# A nanobody against a DUF600 family protein

The surface this nanobody covered was a stretch of helix, the loop just beyond it, and a neighboring patch of strands and turns. It offered a mix of hydrophobic side chains, polar groups and exposed backbone. The target was a DUF600 family protein from Gammaproteobacteria, possibly a single domain of it.

Target: MTVDEIYLSIAQNMVSNLPENWLSAHIKAEIEGEDALGIKGGYKTENTEFQSFKLRNFDRKIFNDFESLHKITTEDSENKWNRAKFTLEPTGKFKMDFEWDQELADEVERLNNE

Starting nanobody: QVQLQESGGGLVQPGGSLRLSCAASGDISRILIMGWYRQSPGKQRELVATITVLGNTKHVYSVKGRFTISRENAKNAWYLQMNSLKPEDTGVYYCHAEHIGEPSSWGQGTQVTVSS

Predicted complex (target, then binder):
Amino acid sequence: MTVDEIYLSIAQNMVSNLPENWLSAHIKAEIEGEDALGIKGGYKTENTEFQSFKLRNFDRKIFNDFESLHKITTEDSENKWNRAKFTLEPTGKFKMDFEWDQELADEVERLNNE
Amino acid sequence: QVQLQESGGGLVQPGGSLRLSCAASGDISRILIMGWYRQSPGKQRELVATITVLGNTKHVYSVKGRFTISRENAKNAWYLQMNSLKPEDTGVYYCHAEHIGEPSSWGQGTQVTVSS
Repeated sequence: MTVDEIYLSIAQNMVSNLPENWLSAHIKAEIEGEDALGIKGGYKTENTEFQSFKLRNFDRKIFNDFESLHKITTEDSENKWNRAKFTLEPTGKFKMDFEWDQELADEVERLNNE
Repeated sequence: QVQLQESGGGLVQPGGSLRLSCAASGDISRILIMGWYRQSPGKQRELVATITVLGNTKHVYSVKGRFTISRENAKNAWYLQMNSLKPEDTGVYYCHAEHIGEPSSWGQGTQVTVSS
């Protein structure tokens, strides 16, 4: 899959789990270990403040999507990330933000050495 | 670009039924949400129903139980089955597609008239 196909897959999963009249939504991923990926996210509507997604209602491929994204985006680069935020608007506008969190990396390394 | 073409509109008596069809062609690979909107004269276009690529459907309250949106996975098409039609359902019906990272696509509209 290409990066663009992965973004589409993430967005398709998100919109299937959004209520009517949503205004903005995001999914956050964090690398919590070698085979451990944490996913969370939420949205706002006209009538409500931030609401969390019920991740049990997502198609499970969301985990494979972020795993594939990490592999593709880091395979040939010194640039790396252990946090990602995918933001989506009702118009289809989106943004993917990557971040390296050194405290998270240190904690993962500490846990791996226990 | 995606091109959308509606069909199936017409004149029907109250209590009657119509089935609208939307055919999508062109670069359909970026579609997130497919839907139907309607517009009465002098009013703004309003949502009627949506269906996502993964099959989740939503219907506005005024049409719940009477209208059903559906899609055919193999044909790049979605439909609006309209039963128990009322005069207030009269308007131009537009099919609509939301895309990731691109402006949405609209059909040209099909007239639905519910009149005794």

Every structure and outcome here was computed, and nothing was measured. Residues are numbered sequentially along each chain, not by an antibody scheme. Each candidate was made by mutating the incumbent, the best nanobody so far, and was compared with it.

1. N56K+K58N changed CDR2, where N56 lay against target S16, while K58 hydrogen-bonded to the target's L18 backbone and touched P19 and E20. The candidate was predicted to bind far worse. It had no reliable docked position, so the cause remained unclear.

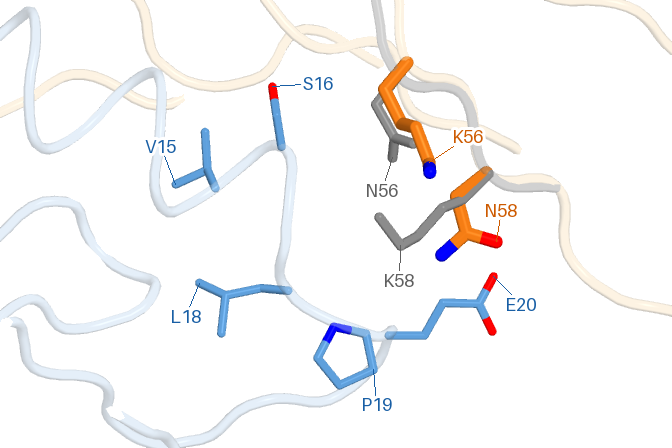
N56K+K58N overlaid on the incumbent's pose near target S16, L18, P19 and E20, with old side chains gray, new ones orange and target residues blue. Only one of the repeated predictions is pictured each time, with dashes for its possible hydrogen bonds; the text goes by what most predictions agree on, which may be fewer bonds.

2. R30G+I33A+L54T shortened three side chains. R30 had grazed target D4 and L8, I33 had rested on V15, and L54 had covered Q12, N13 and S16. The modelled interface deteriorated sharply, and the placement became uncertain. Removing so much material along the helix may have left too little to hold it.

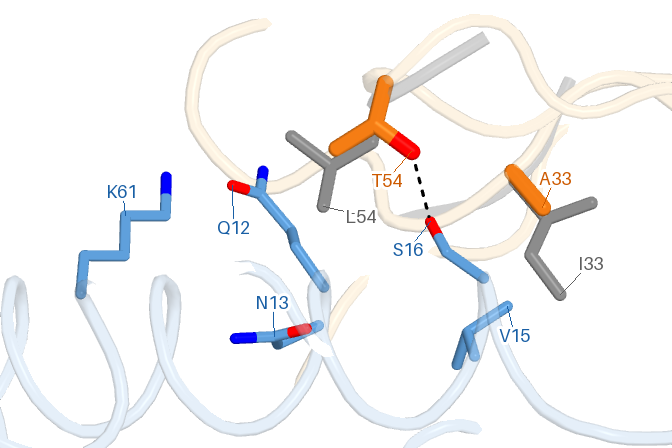
I33A and L54T beside target Q12, N13, V15 and S16.

3. In S29A+V53L, the CDR1 serine had only brushed target L8, and the CDR2 valine had sat against Q12. This pair badly underperformed in silico. No dependable complex emerged, though crowding of Q12 by the longer leucine was one possible explanation.

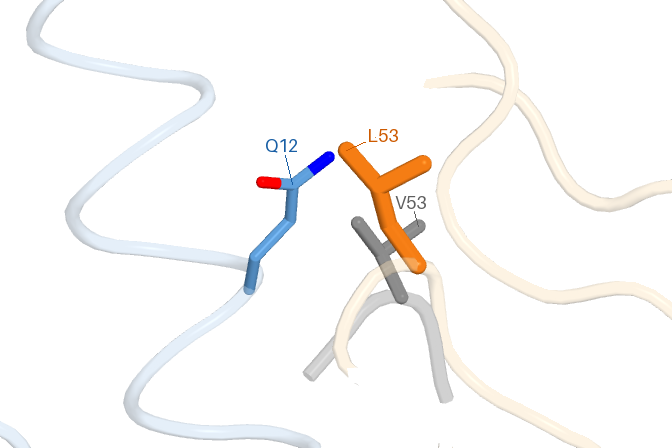
V53L next to target Q12.

4. I31Q+V53L altered two neighbors of target Q12: I31 hydrogen-bonded to it through the backbone, and V53 touched it. The result was far inferior by the score, again without a trustworthy pose. Sharing V53L with the previous candidate cast suspicion on that mutation, although it was never tested alone.

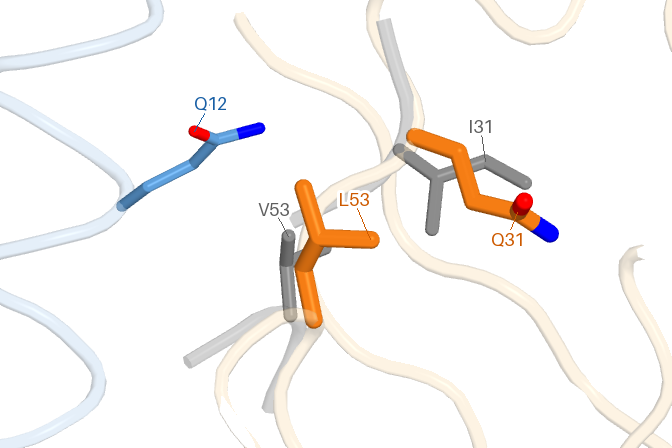
I31Q+V53L overlaid on the incumbent's pose at target Q12.

5. I31S+L54E+G101N touched all three CDRs. The backbones of I31 and G101 bonded to target Q12 and G92 respectively, and L54 lay across the helix. Predicted binding was worse. Both backbone bonds survived, and N101 reached target F94. E54 formed a salt bridge with target K61 but sat near the like-charged D59, while the binder's N56 lost S16 and K58 lost E20. The bridge probably did not repay the repulsion and lost packing.

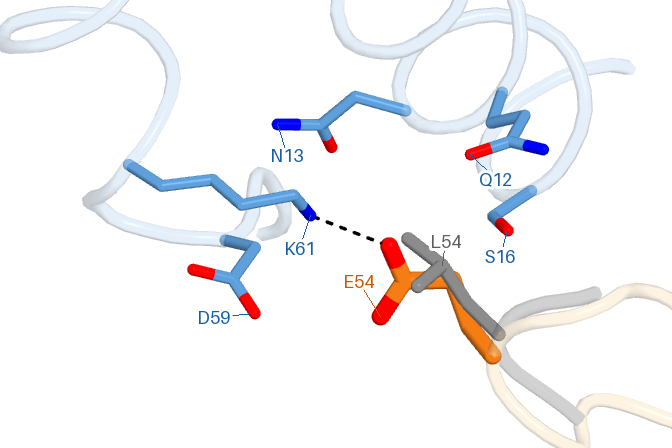
L54E among target Q12, N13, S16, D59 and K61.

6. V53I+L54W+E102M replaced the valine on target Q12, the leucine on Q12, N13 and S16, and a glutamate that skimmed T91. The candidate fell far below the incumbent in silico and could not be placed with confidence. Enlarging two adjacent side chains may have overfilled the space against the helix.

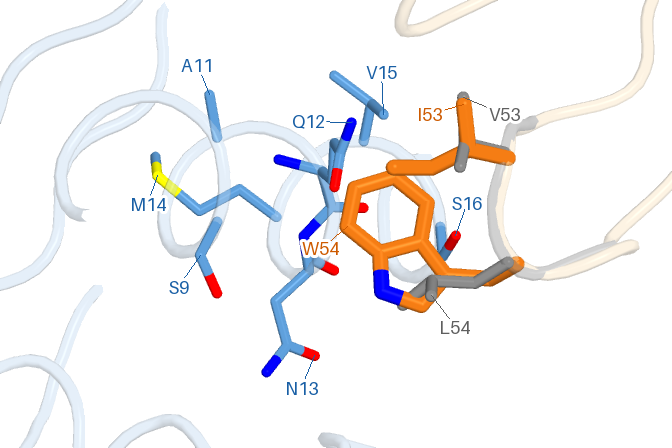
V53I and L54W overlaid on the incumbent's pose near target Q12, N13 and S16.

7. I33L+L54P changed the residue resting on target V15 and the one spanning Q12 to S16. The modelled interface deteriorated greatly. L33 still met V15, but P54 only grazed S16, and the binder's N56 came away from that serine. Proline, short and rigid, seemed the likelier problem.

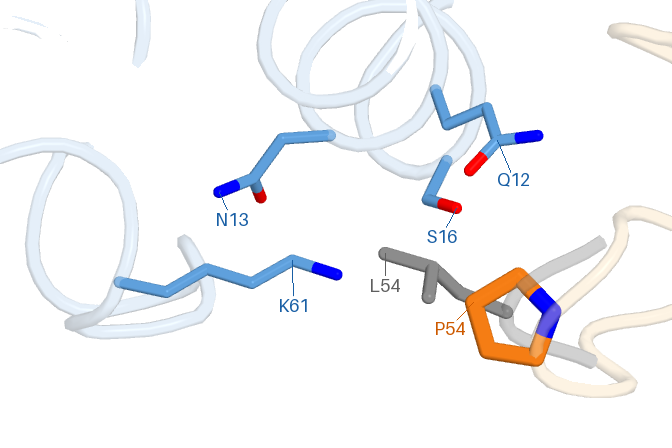
L54P facing target Q12, N13 and S16.

8. H59N+G101F paired a CDR2 histidine that had no steady target contact with the glycine bonded backbone to backbone with target G92. It was predicted to bind much worse, with no convincing pose. Such a close approach of two backbones may leave little room for a phenyl ring.

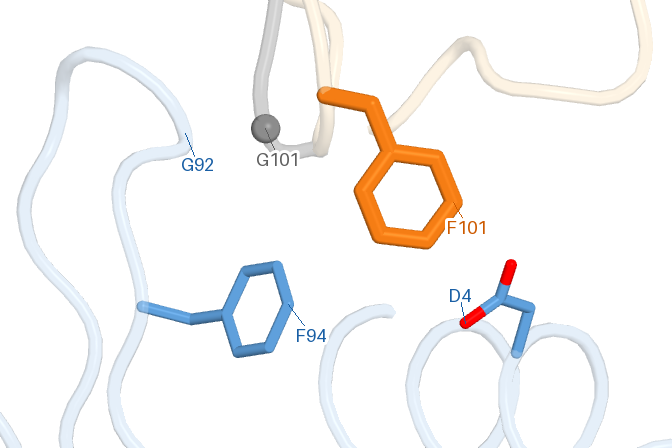
G101F near target D4, G92 and F94.

9. R30Y+K58R+I100K replaced R30, at the fringe of target D4 and L8; K58, beside L18 to E20; and I100, nestled against Y7, L8 and F94. By the score it was far inferior. The docking was unreliable, but a charged lysine in that hydrophobic patch was a plausible culprit.

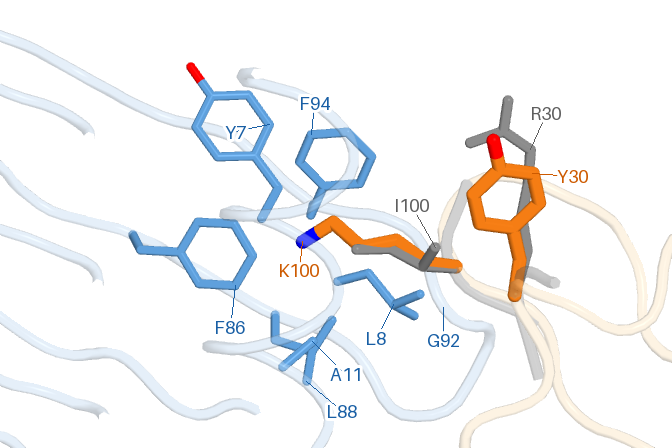
R30Y and I100K overlaid on the incumbent's pose near target Y7, L8 and F94.

10. With L32I+L54S, both helix-facing leucines changed, L32 having touched target A11 and Q12, and L54 having touched Q12, N13 and S16. The candidate underperformed heavily in silico and gave no settled arrangement. Isoleucine branches nearer the backbone and serine is small, so both may have covered the helix less well.

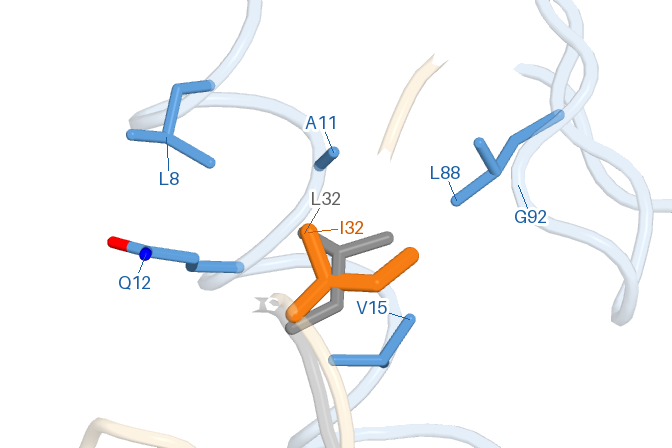
L32I beside target A11, Q12 and V15.

11. S29R+R30G+L54Y changed two residues loosely touching target L8, plus the leucine across the helix. Predicted binding was about the same. R29 had no steady partner, and G30 still skimmed L8. Y54 gave up target Q12, kept N13 and S16, reached D59 and K61, and hydrogen-bonded to K61. Those gains may have offset the loss.

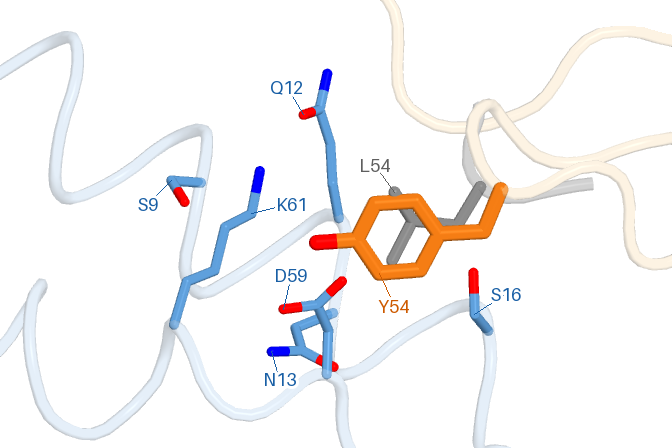
L54Y among target Q12, N13, S16, D59 and K61.

12. T52S+N56K mutated two residues touching target S16, of which T52 also hydrogen-bonded to it and reached V15. The modelled interface improved, making this the incumbent. S52 kept the S16 bond but let go of V15, and the binder's K58 lost E20. K56 stayed against S16 and added hydrogen bonds to target N17 and the target's N57 backbone. Lysine's reach may have helped, though N56K had also been part of candidate 1.

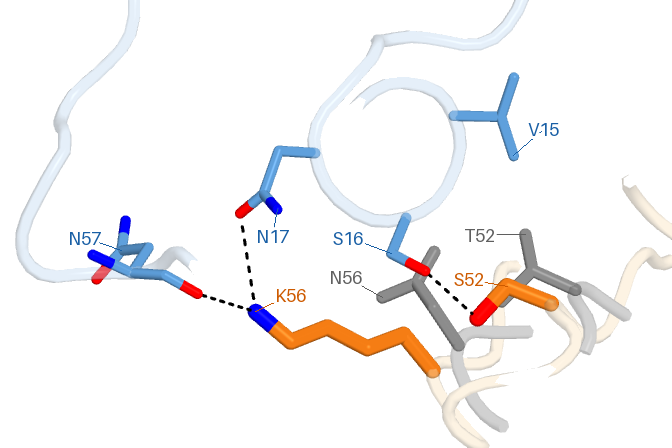
T52S+N56K with target V15, S16, N17 and N57.

13. I33K+I100L replaced I33, now only brushing target V15, and I100, seated on Y7, L8 and F94. The pair outperformed the incumbent in silico and was carried forward. K33 lay along V15 and formed a salt bridge with target E20, which also gained a hydrogen bond from the binder's T50 and renewed contact with K58. L100 kept the hydrophobic patch and added A11. Either mutation could have helped, with lysine suiting a site where its carbon chain met valine and its charge met glutamate.

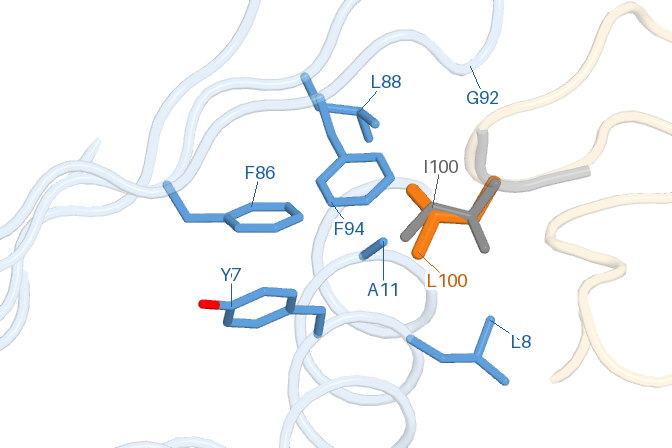
I100L against target Y7, L8, A11 and F94.

14. L32I+G101N revisited L32, now touching target A11, Q12 and V15, and the glycine bonded to G92. The candidate was predicted to bind far worse. N101 kept the backbone bond and touched target F94, and the binder's E98 gained T91, but both I32 and L100 lost A11. Poorer packing around that alanine may have outweighed the additions.

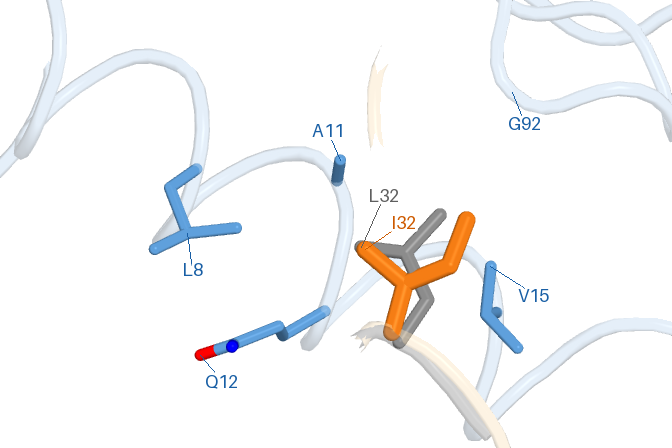
L32I near target A11, Q12 and V15.

15. L32M+T50I+H99E changed the same leucine, the threonine bonded to target E20, and a histidine at the edge of T91 and G92. It proved inferior by the score. M32 and E99 kept their predecessors' contacts, but I50 had no steady partner. The binder also lost K33's salt bridge and K58's bond to the target's L18 backbone. Removing the threonine hydroxyl probably unsettled the network around E20.

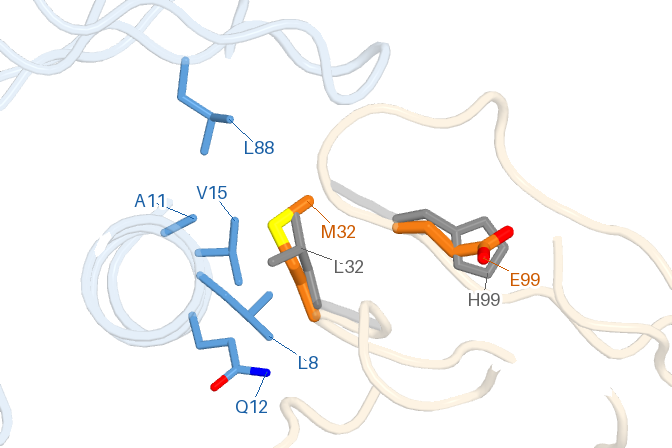
L32M and H99E, shown with target L8, A11, Q12 and V15.

16. S52T+V53A+K58N altered S52, bonded to target S16; V53, against Q12; and K58, bonded to the L18 backbone and touching E20. The modelled interface improved, and all three were kept. T52 recovered V15, A53 still touched Q12, and N58 hydrogen-bonded to E20. The binder's L54 regained Q12, while K56 traded its bonds to target N17 and N57 for one to the S16 backbone. The smaller alanine may have let CDR2 settle against the helix.

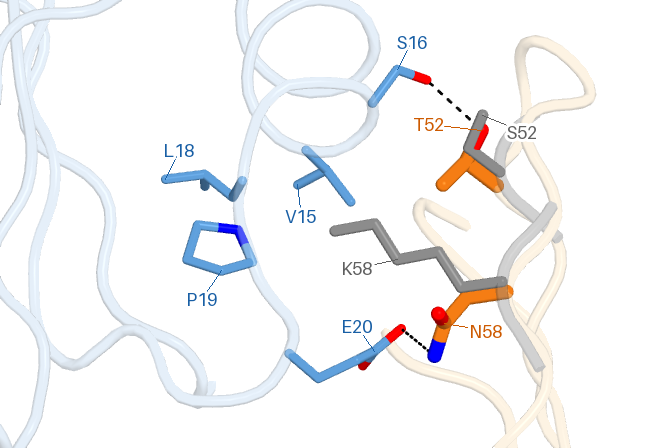
S52T and K58N beside target V15, S16, L18 and E20.

Candidate 16 was the best overall, with a confidently modelled interface and far better predicted binding than the start. It carried I33K+V53A+N56K+K58N+I100L, with position 52 back at threonine. That included both mutations from candidate 1, so their effect apparently depended on the surrounding residues.

Final nanobody: QVQLQESGGGLVQPGGSLRLSCAASGDISRILKMGWYRQSPGKQRELVATITALGKTNHVYSVKGRFTISRENAKNAWYLQMNSLKPEDTGVYYCHAEHLGEPSSWGQGTQVTVSS

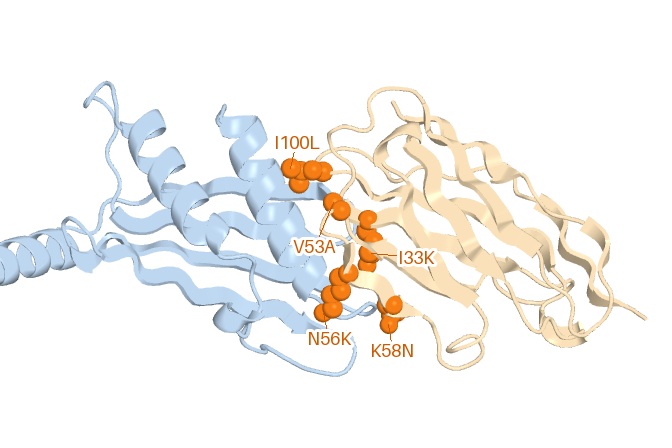
The final complex, with the target pale blue, the binder pale orange and side chains differing from the start as orange spheres.

On this target, the predictions favored hydrophobic cover for the helix and polar partners for the loop after it. Binder L100 fitted the patch of target Y7, L8, A11 and F94, while L32 covered A11, Q12 and V15. Position 53 did best with a small residue beside Q12, and position 54 with leucine or possibly tyrosine. Binder T52 and K56 hydrogen-bonded to target S16, and the backbones of I31 and G101 held Q12 and G92. Target E20 was best served by lysine at binder position 33 and hydrogen-bond donors at 50 and 58, with framework L47 alongside.

Because mutations always came in groups, the warnings are inferences. The predictions disfavored candidates with extra bulk at binder position 53, a side chain at 101, a charge at 100, a substitute for L32, or no hydroxyl at 50. At position 54, they argued against short residues, tryptophan, and an acid close to the target's D59.